# A minibinder for an HTH arsR-type domain-containing protein

A charged glutamate stands out among the leucines and phenylalanines of a largely helical site on the target, an HTH arsR-type domain-containing protein from unclassified Caldithrix. Every structure and binding outcome here comes from computation, not experiment.

Target sequence: MISDLHEFFKALGDFTRLRIINLLIHLPALNVNDLCAILNQPQSKISRHLNVLRNTKWVIFTRRDKWIYYKVNPEVNQLLLNVLKEIFQGHLQYESDLKNARSKYGNELMKKQIT

Starting design, an 86-residue minibinder: MSELRRIAMRMGRLLRRIAREQPSVEMREILGGYYEYVQDLEEEEEDEEEEEEFEELLEEMLALYEEMEEAEEEEEEEEEEEEEGQ

Computed backbone of the complex, before any changes:
Amino acid sequence: MISDLHEFFKALGDFTRLRIINLLIHLPALNVNDLCAILNQPQSKISRHLNVLRNTKWVIFTRRDKWIYYKVNPEVNQLLLNVLKEIFQGHLQYESDLKNARSKYGNELMKKQIT
Amino acid sequence: MSELRRIAMRMGRLLRRIAREQPSVEMREILGGYYEYVQDLEEEEEDEEEEEEFEELLEEMLALYEEMEEAEEEEEEEEEEEEEGQ
């Protein structure tokens, strides 16, 4: 983990960023359009938060074909991610976001998770 | 802000539990960085009971951090003594 852990954890001080992290922990990878649709938020807002998450090393992106996909940075400690999963579990907004994502992206997201 | 602080406190309690159950240098460093983050969430207190819980969590996280650091130092000293003794 990176030496700037204080700034890393400050990224958790925003509800929208927590919602993005929740989605990226549970789903394989999402582009900006996916996040905007699932969270019902404008692209400018989502992009700004993704920049914060990328700069604090919570997420990375990869280019796949002509699309940019975001995912949790694999360098993030797995036990820490498990703690976040427990925090999100049972919380109405975060469970709703996952339900929304699964209903909108269905089997394609599940197929990607299998591999 | 108080909801974000409540989430942060829940996370702090869980992190402390996990760090105690699965100690490592990385987990100690994570606990320390998180402790500093939670300290920054200190606000003017309206609820005395909530203030006590917040301060207790900070004390518990710091205590565990120091315990882990001390254990790592003892482990390093034991390894050095074994190498020199051979």

The binder's first helix runs from target F15, past I87 and that glutamate, E86, to L79. Its second helix faces target N77, F9 and H6. All replacements are in the binder, and each variant is built on and compared with the incumbent, the best design so far.

## The first helix and its neighbours

With L4->F and L15->F, both in the first helix, the modelled interaction gets much weaker. The ring at position 4 stays against target G13 and D14 but loses target F15. The ring at 15 keeps target L80 and V83 and adds F9, which binder I30 no longer reaches. The extra bulk may disturb neighbouring packing.

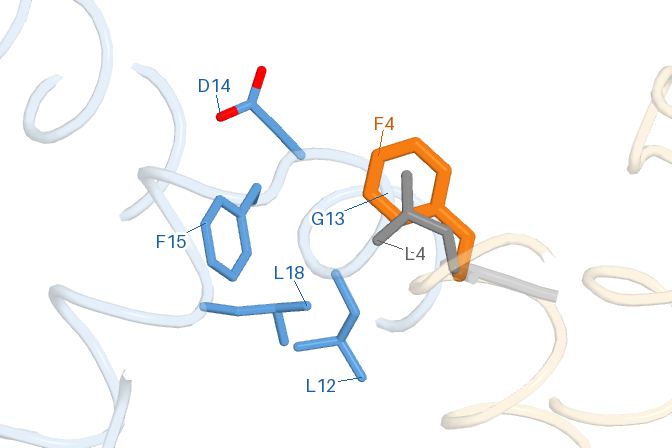
L4->F near target G13, D14 and F15, with the old side chain gray, the new one orange and target residues blue. Here and below, any dashes link polar atoms that lie close in one sampled model; the text goes by what most predictions agree on, which may be fewer bonds.

A variant combining L14->W, L15->Q, Q22->L and M27->D is predicted to bind far more weakly and cannot be placed reliably. Binder L15 and M27 ordinarily cover target L80, V83 and L79, a greasy surface that probably suits polar side chains poorly.

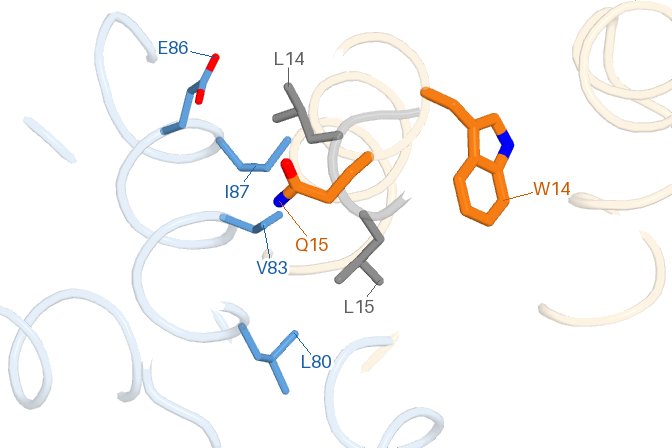
L15->Q and L14->W, overlaid on the earlier pose, near target L80, V83, E86 and I87.

Pairing L15->Y with E26->T greatly weakens the modelled interaction. Tyrosine still meets target L80 and V83, but the short threonine in the second helix gives up a hydrogen bond to target N77, and the binder shifts.

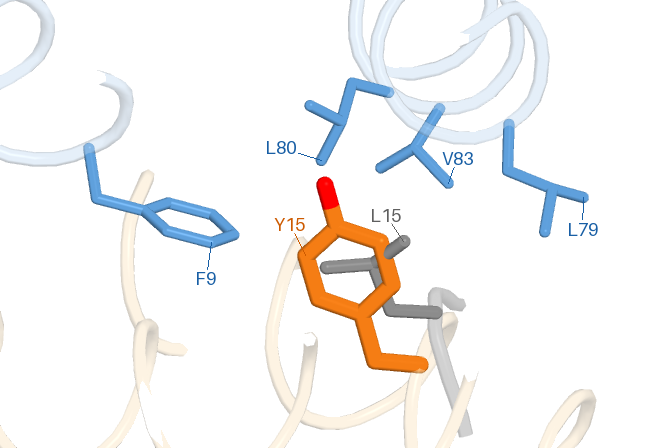
L15->Y beside target F9, L79, L80 and V83.

Predicted binding is far weaker for L4->R, R10->W, L14->Y and E29->P, with no dependable arrangement of the complex. Arginine puts a charge where leucine rests on target G13, D14 and F15, and proline may distort the binder's second helix.

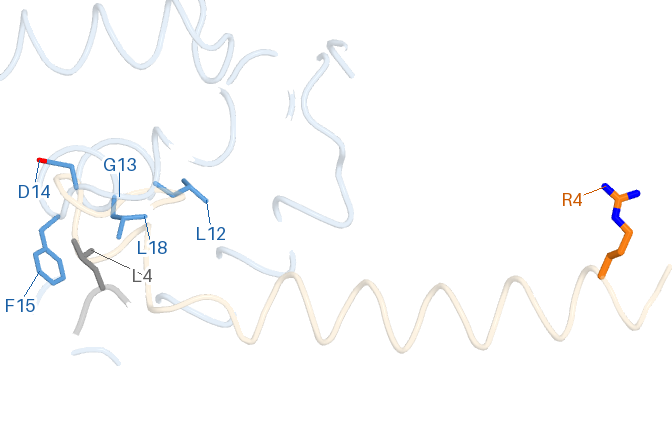
L4->R, overlaid on the earlier pose, near target G13, D14 and F15.

## The surface around target F9

Together, L15->N, I30->V, G33->N and Y34->E make the modelled interaction much weaker and leave the binder's position uncertain. In the incumbent, I30 and Y34 lie against target F9 while L15 covers target L80 and V83. Smaller or more polar side chains plausibly leave this patch poorly covered.

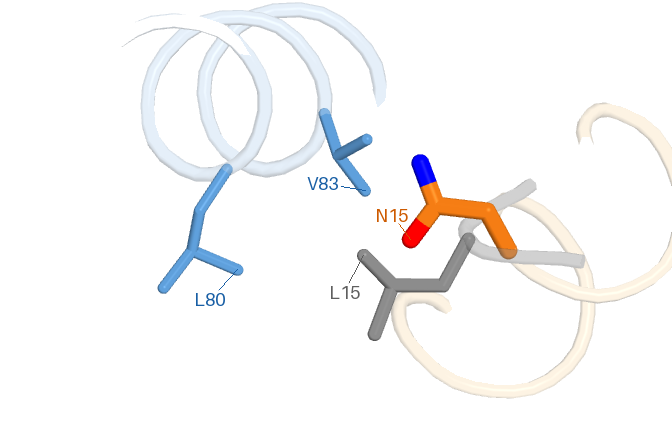
L15->N, overlaid on the earlier pose, near target L80 and V83.

The variant with L4->W, R10->I, Q22->Y and Y34->I is predicted to bind much more weakly. The original residues span the site, touching target F15, I87, L79 and F9 respectively. Without a trustworthy new pose, contacts cannot say which replacement matters.

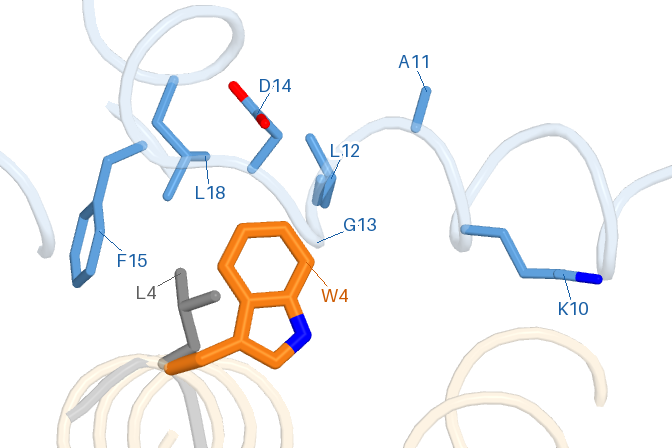
L4->W, overlaid on the earlier pose, near target G13, D14 and F15.

After E3->K and I30->K, the modelled interaction gets far weaker and no reliable placement emerges. Binder E3 normally leans on target F15, and I30 on target F9 and N77. Burying a lysine charge in the isoleucine's place is one likely cost.

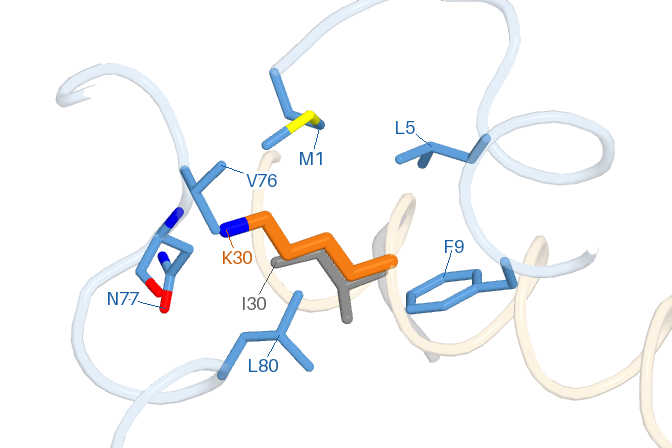
I30->K, overlaid on the earlier pose, near target L5, F9, N77 and L80.

## From the target's D14 loop to E86

Combining L4->I and R10->T weakens predicted binding sharply. Isoleucine keeps the leucine's partners, target G13, D14 and F15. Threonine, however, only grazes target I87, which the long arginine covers, and binder L15 loses target V83.

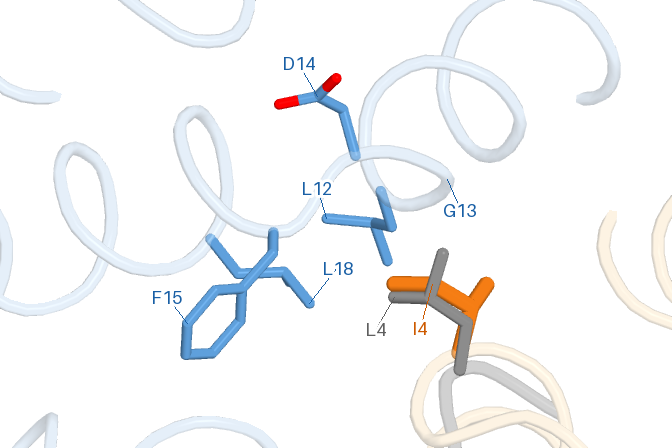
L4->I beside target G13, D14 and F15.

With R17->Y, M27->S, Y34->H and D40->Q, the design is predicted to bind far more weakly. It adopts a different pose in which none of the new residues holds a steady contact. Their predecessors' salt bridge to target E86, hydrogen bond to H6 and packing against L79 and F9 all disappear.

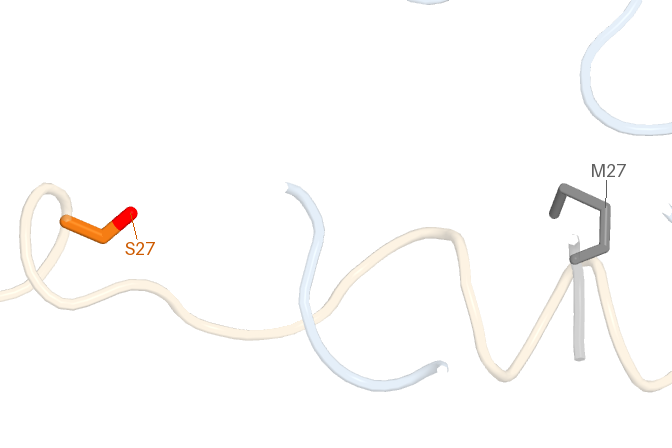
M27->S, with the old binder overlaid on the new pose and no target residue close enough to draw.

The set L4->M, L14->F, E26->A and I30->E gives a much weaker modelled interaction, with no credible pose. Alanine cannot make the side-chain hydrogen bond to target N77, and glutamate at 30 would bring a charge against target F9. Either could contribute.

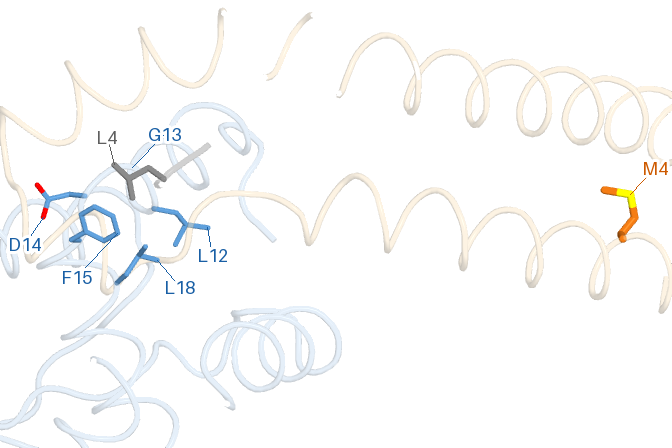
L4->M, overlaid on the earlier pose, near target G13, D14 and F15.

Combining L4->I and L14->K makes the modelled interaction stronger. Isoleucine again preserves the contacts at position 4. Lysine retains the leucine's contacts with target V83, E86 and I87 and adds a salt bridge to E86: a long hydrocarbon stem with a charged tip suits this mixed surface. Since L4->I also appears in a much weaker variant, K14 is the likelier source of the gain, though it is not tested alone. Both replacements carry forward into the new incumbent.

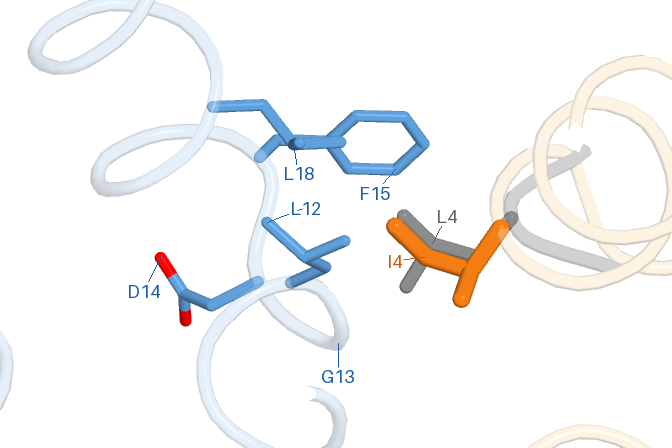
L4->I with target L12, G13, D14, F15 and L18.

## The hydrophobic patch around target L84 and I87

Predicted binding becomes far weaker with M11->D, R17->K, I30->L and Y34->V, and the pose is unresolved. Binder M11 nestles among target L12, L80, L84 and I87. A short, charged aspartate would find no polar partner in those side chains, making it the leading suspect.

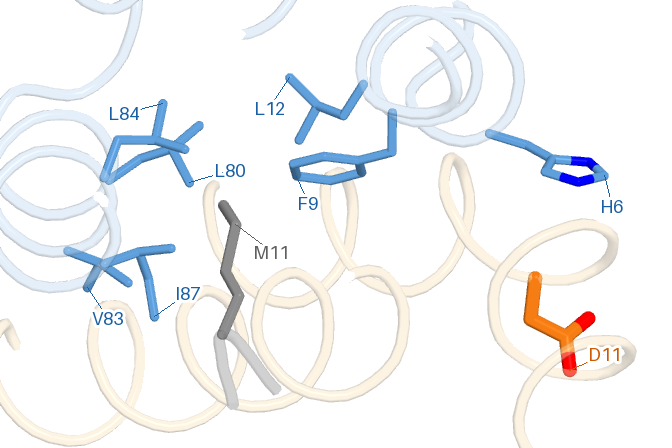
M11->D, overlaid on the earlier pose, near target L12, L80, L84 and I87.

The variant with I7->F, R10->E, E29->K and Y34->L is predicted to bind more tightly. In the first helix, I7 touches only target L18, whereas phenylalanine also reaches L84, I87, F88 and Y94. Binder E10 stays against target I87 but lacks the arginine's hydrogen bond to its backbone. Position 29 still just brushes target M1 and L5, and L34 keeps target F9.

Filling the aromatic and aliphatic pocket at position 7 plausibly outweighs the losses, which include target L80 for binder M11 and both L80 and V83 for binder L15. No replacement is isolated, and all four pass into the new incumbent.

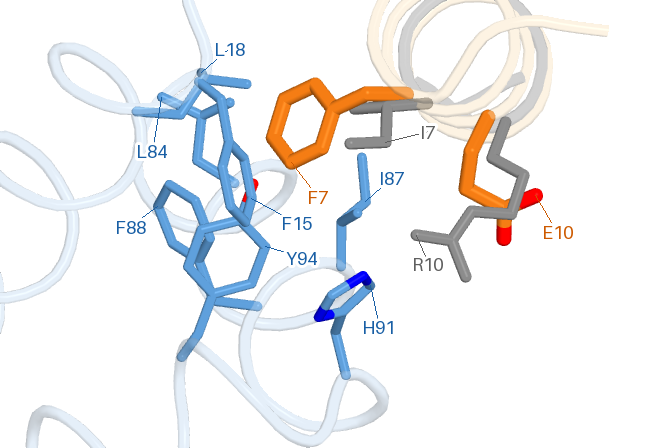
I7->F and R10->E among target L18, L84, I87, F88 and Y94.

## The periphery and the edge at target L79

S2->T and E75->A leave the modelled interaction essentially unchanged, so the incumbent stays. These positions, in the binder's opening loop and third helix, make no lasting contact with the target before or after.

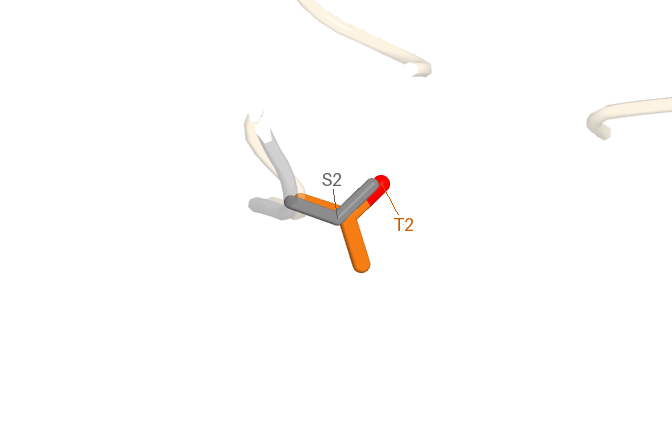
S2->T, with no target residue close enough to draw.

With I18->K and L34->M, the modelled interaction gets weaker. Methionine keeps target F9, while lysine leaves target L79 for V83 and a salt bridge with E86. Binder R17 loses its own bridge to E86, suggesting that the new charge merely displaces an existing one. Binder F7 also loses target Y94, and added packing by binder L15 apparently does not compensate.

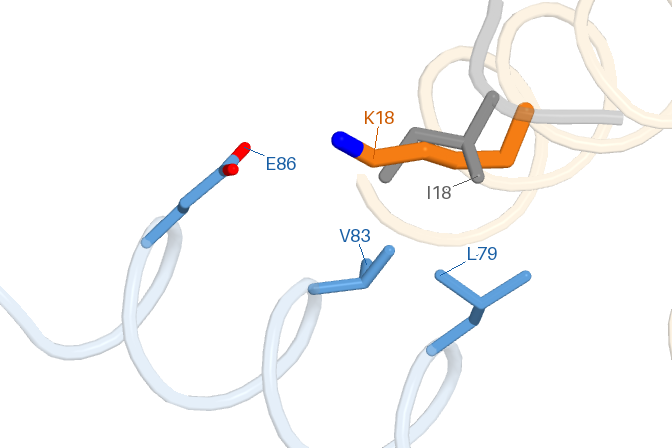
I18->K beside target L79, V83 and E86.

Q22->I, K29->M, L34->F and D40->Q together weaken predicted binding greatly. Local contacts change little: target L79 and F9 stay covered, and the hydrogen bond to target H6 survives. The cost may be indirect, as binder F7 trades target F88 and Y94 for L12, and binder M11 trades target L12 for L80.

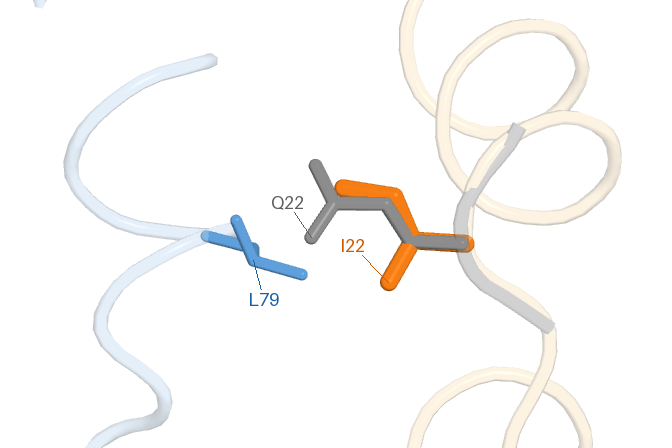
Q22->I beside target L79.

## The pocket at target F88 and Y94

A variant carrying F7->Y, M11->L, Q22->H and E26->I is predicted to bind much more weakly. Tyrosine retains only target L18 and I87, perhaps because its hydroxyl fits the pocket poorly. Binder L11 exchanges target L12 for V83, H22 stays on target L79, and I26 forfeits the hydrogen bond to target N77.

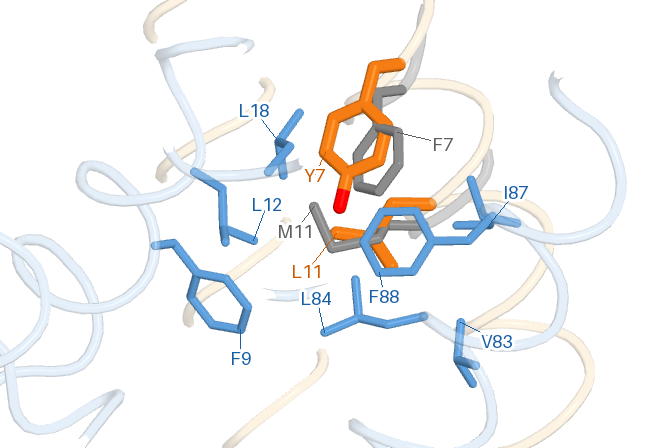
F7->Y and M11->L among target L12, L18, V83, L84 and I87.

The modelled interaction gets far weaker after F7->L, E10->I, K14->A and K29->D. Leucine reaches only target I87, and alanine keeps only target V83. Both salt bridges to target E86 vanish, and binder Q22 and M27 leave target L79. Contacts at positions 10 and 29 change little, which points toward 7 and 14.

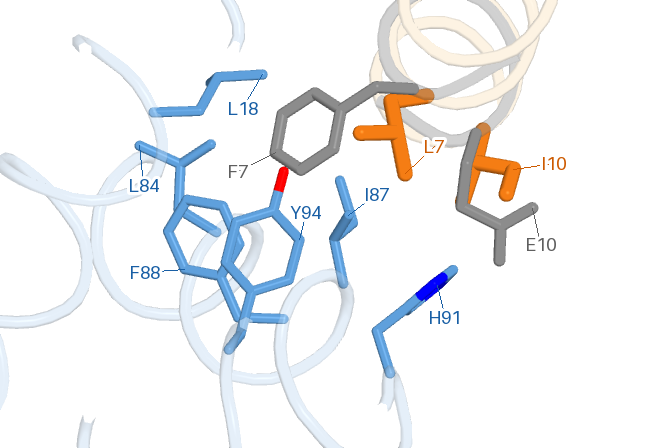
F7->L and E10->I near target L18, I87, F88 and Y94.

F7->M, M11->Y, L34->M and D40->K yield much weaker predicted binding and no reliable pose. Possible causes include removing the ring from the pocket, crowding target L12 and L84 with tyrosine, and losing the aspartate that hydrogen-bonds to target H6.

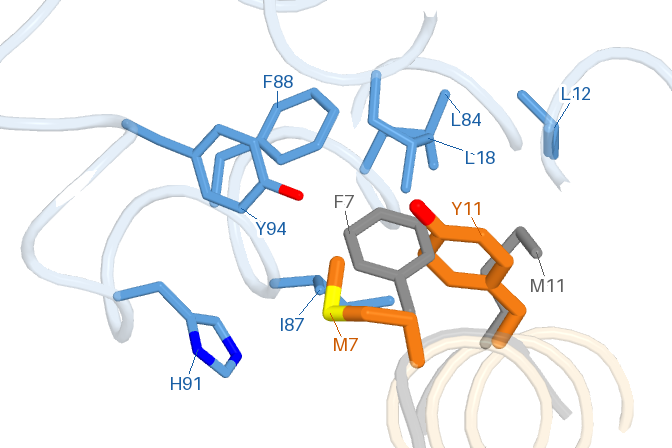
F7->M and M11->Y, overlaid on the earlier pose, near target L12, L84, I87 and F88.

## The whole interface

The best design overall carries L4->I, I7->F, R10->E, L14->K, E29->K and Y34->L, and is predicted to bind more tightly than the start, with a confidently modelled interface.

Final sequence: MSEIRRFAMEMGRKLRRIAREQPSVEMRKILGGLYEYVQDLEEEEEDEEEEEEFEELLEEMLALYEEMEEAEEEEEEEEEEEEEGQ

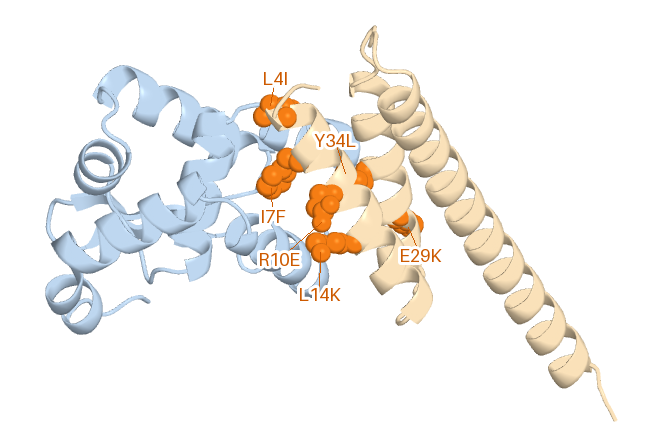
The final complex, with the target pale blue, the binder pale orange and side chains that differ from the start as orange spheres.

The predictions favor a hydrophobic centre with polar contacts around it. On the binder's first helix, that means phenylalanine at 7 reaching target F88 and Y94, methionine at 11 against target L12, L84 and I87, and aliphatic residues at 4, 15 and 18. Long, positive side chains at 14 and 17 pair with target E86.

On the second helix, the favored design covers target L79 with M27 and target F9 with I30, L34 and Y37, so position 34 need not be aromatic. Binder E26 and D40 supply hydrogen bonds to target N77 and H6.

The predictions disfavor variants with charges at binder positions 11, 18, 27 or 30, aromatic residues at 4, aromatic or polar residues at 15, or any tested substitute for F7. Because these replacements all come in combinations, each warning is an inference about its position.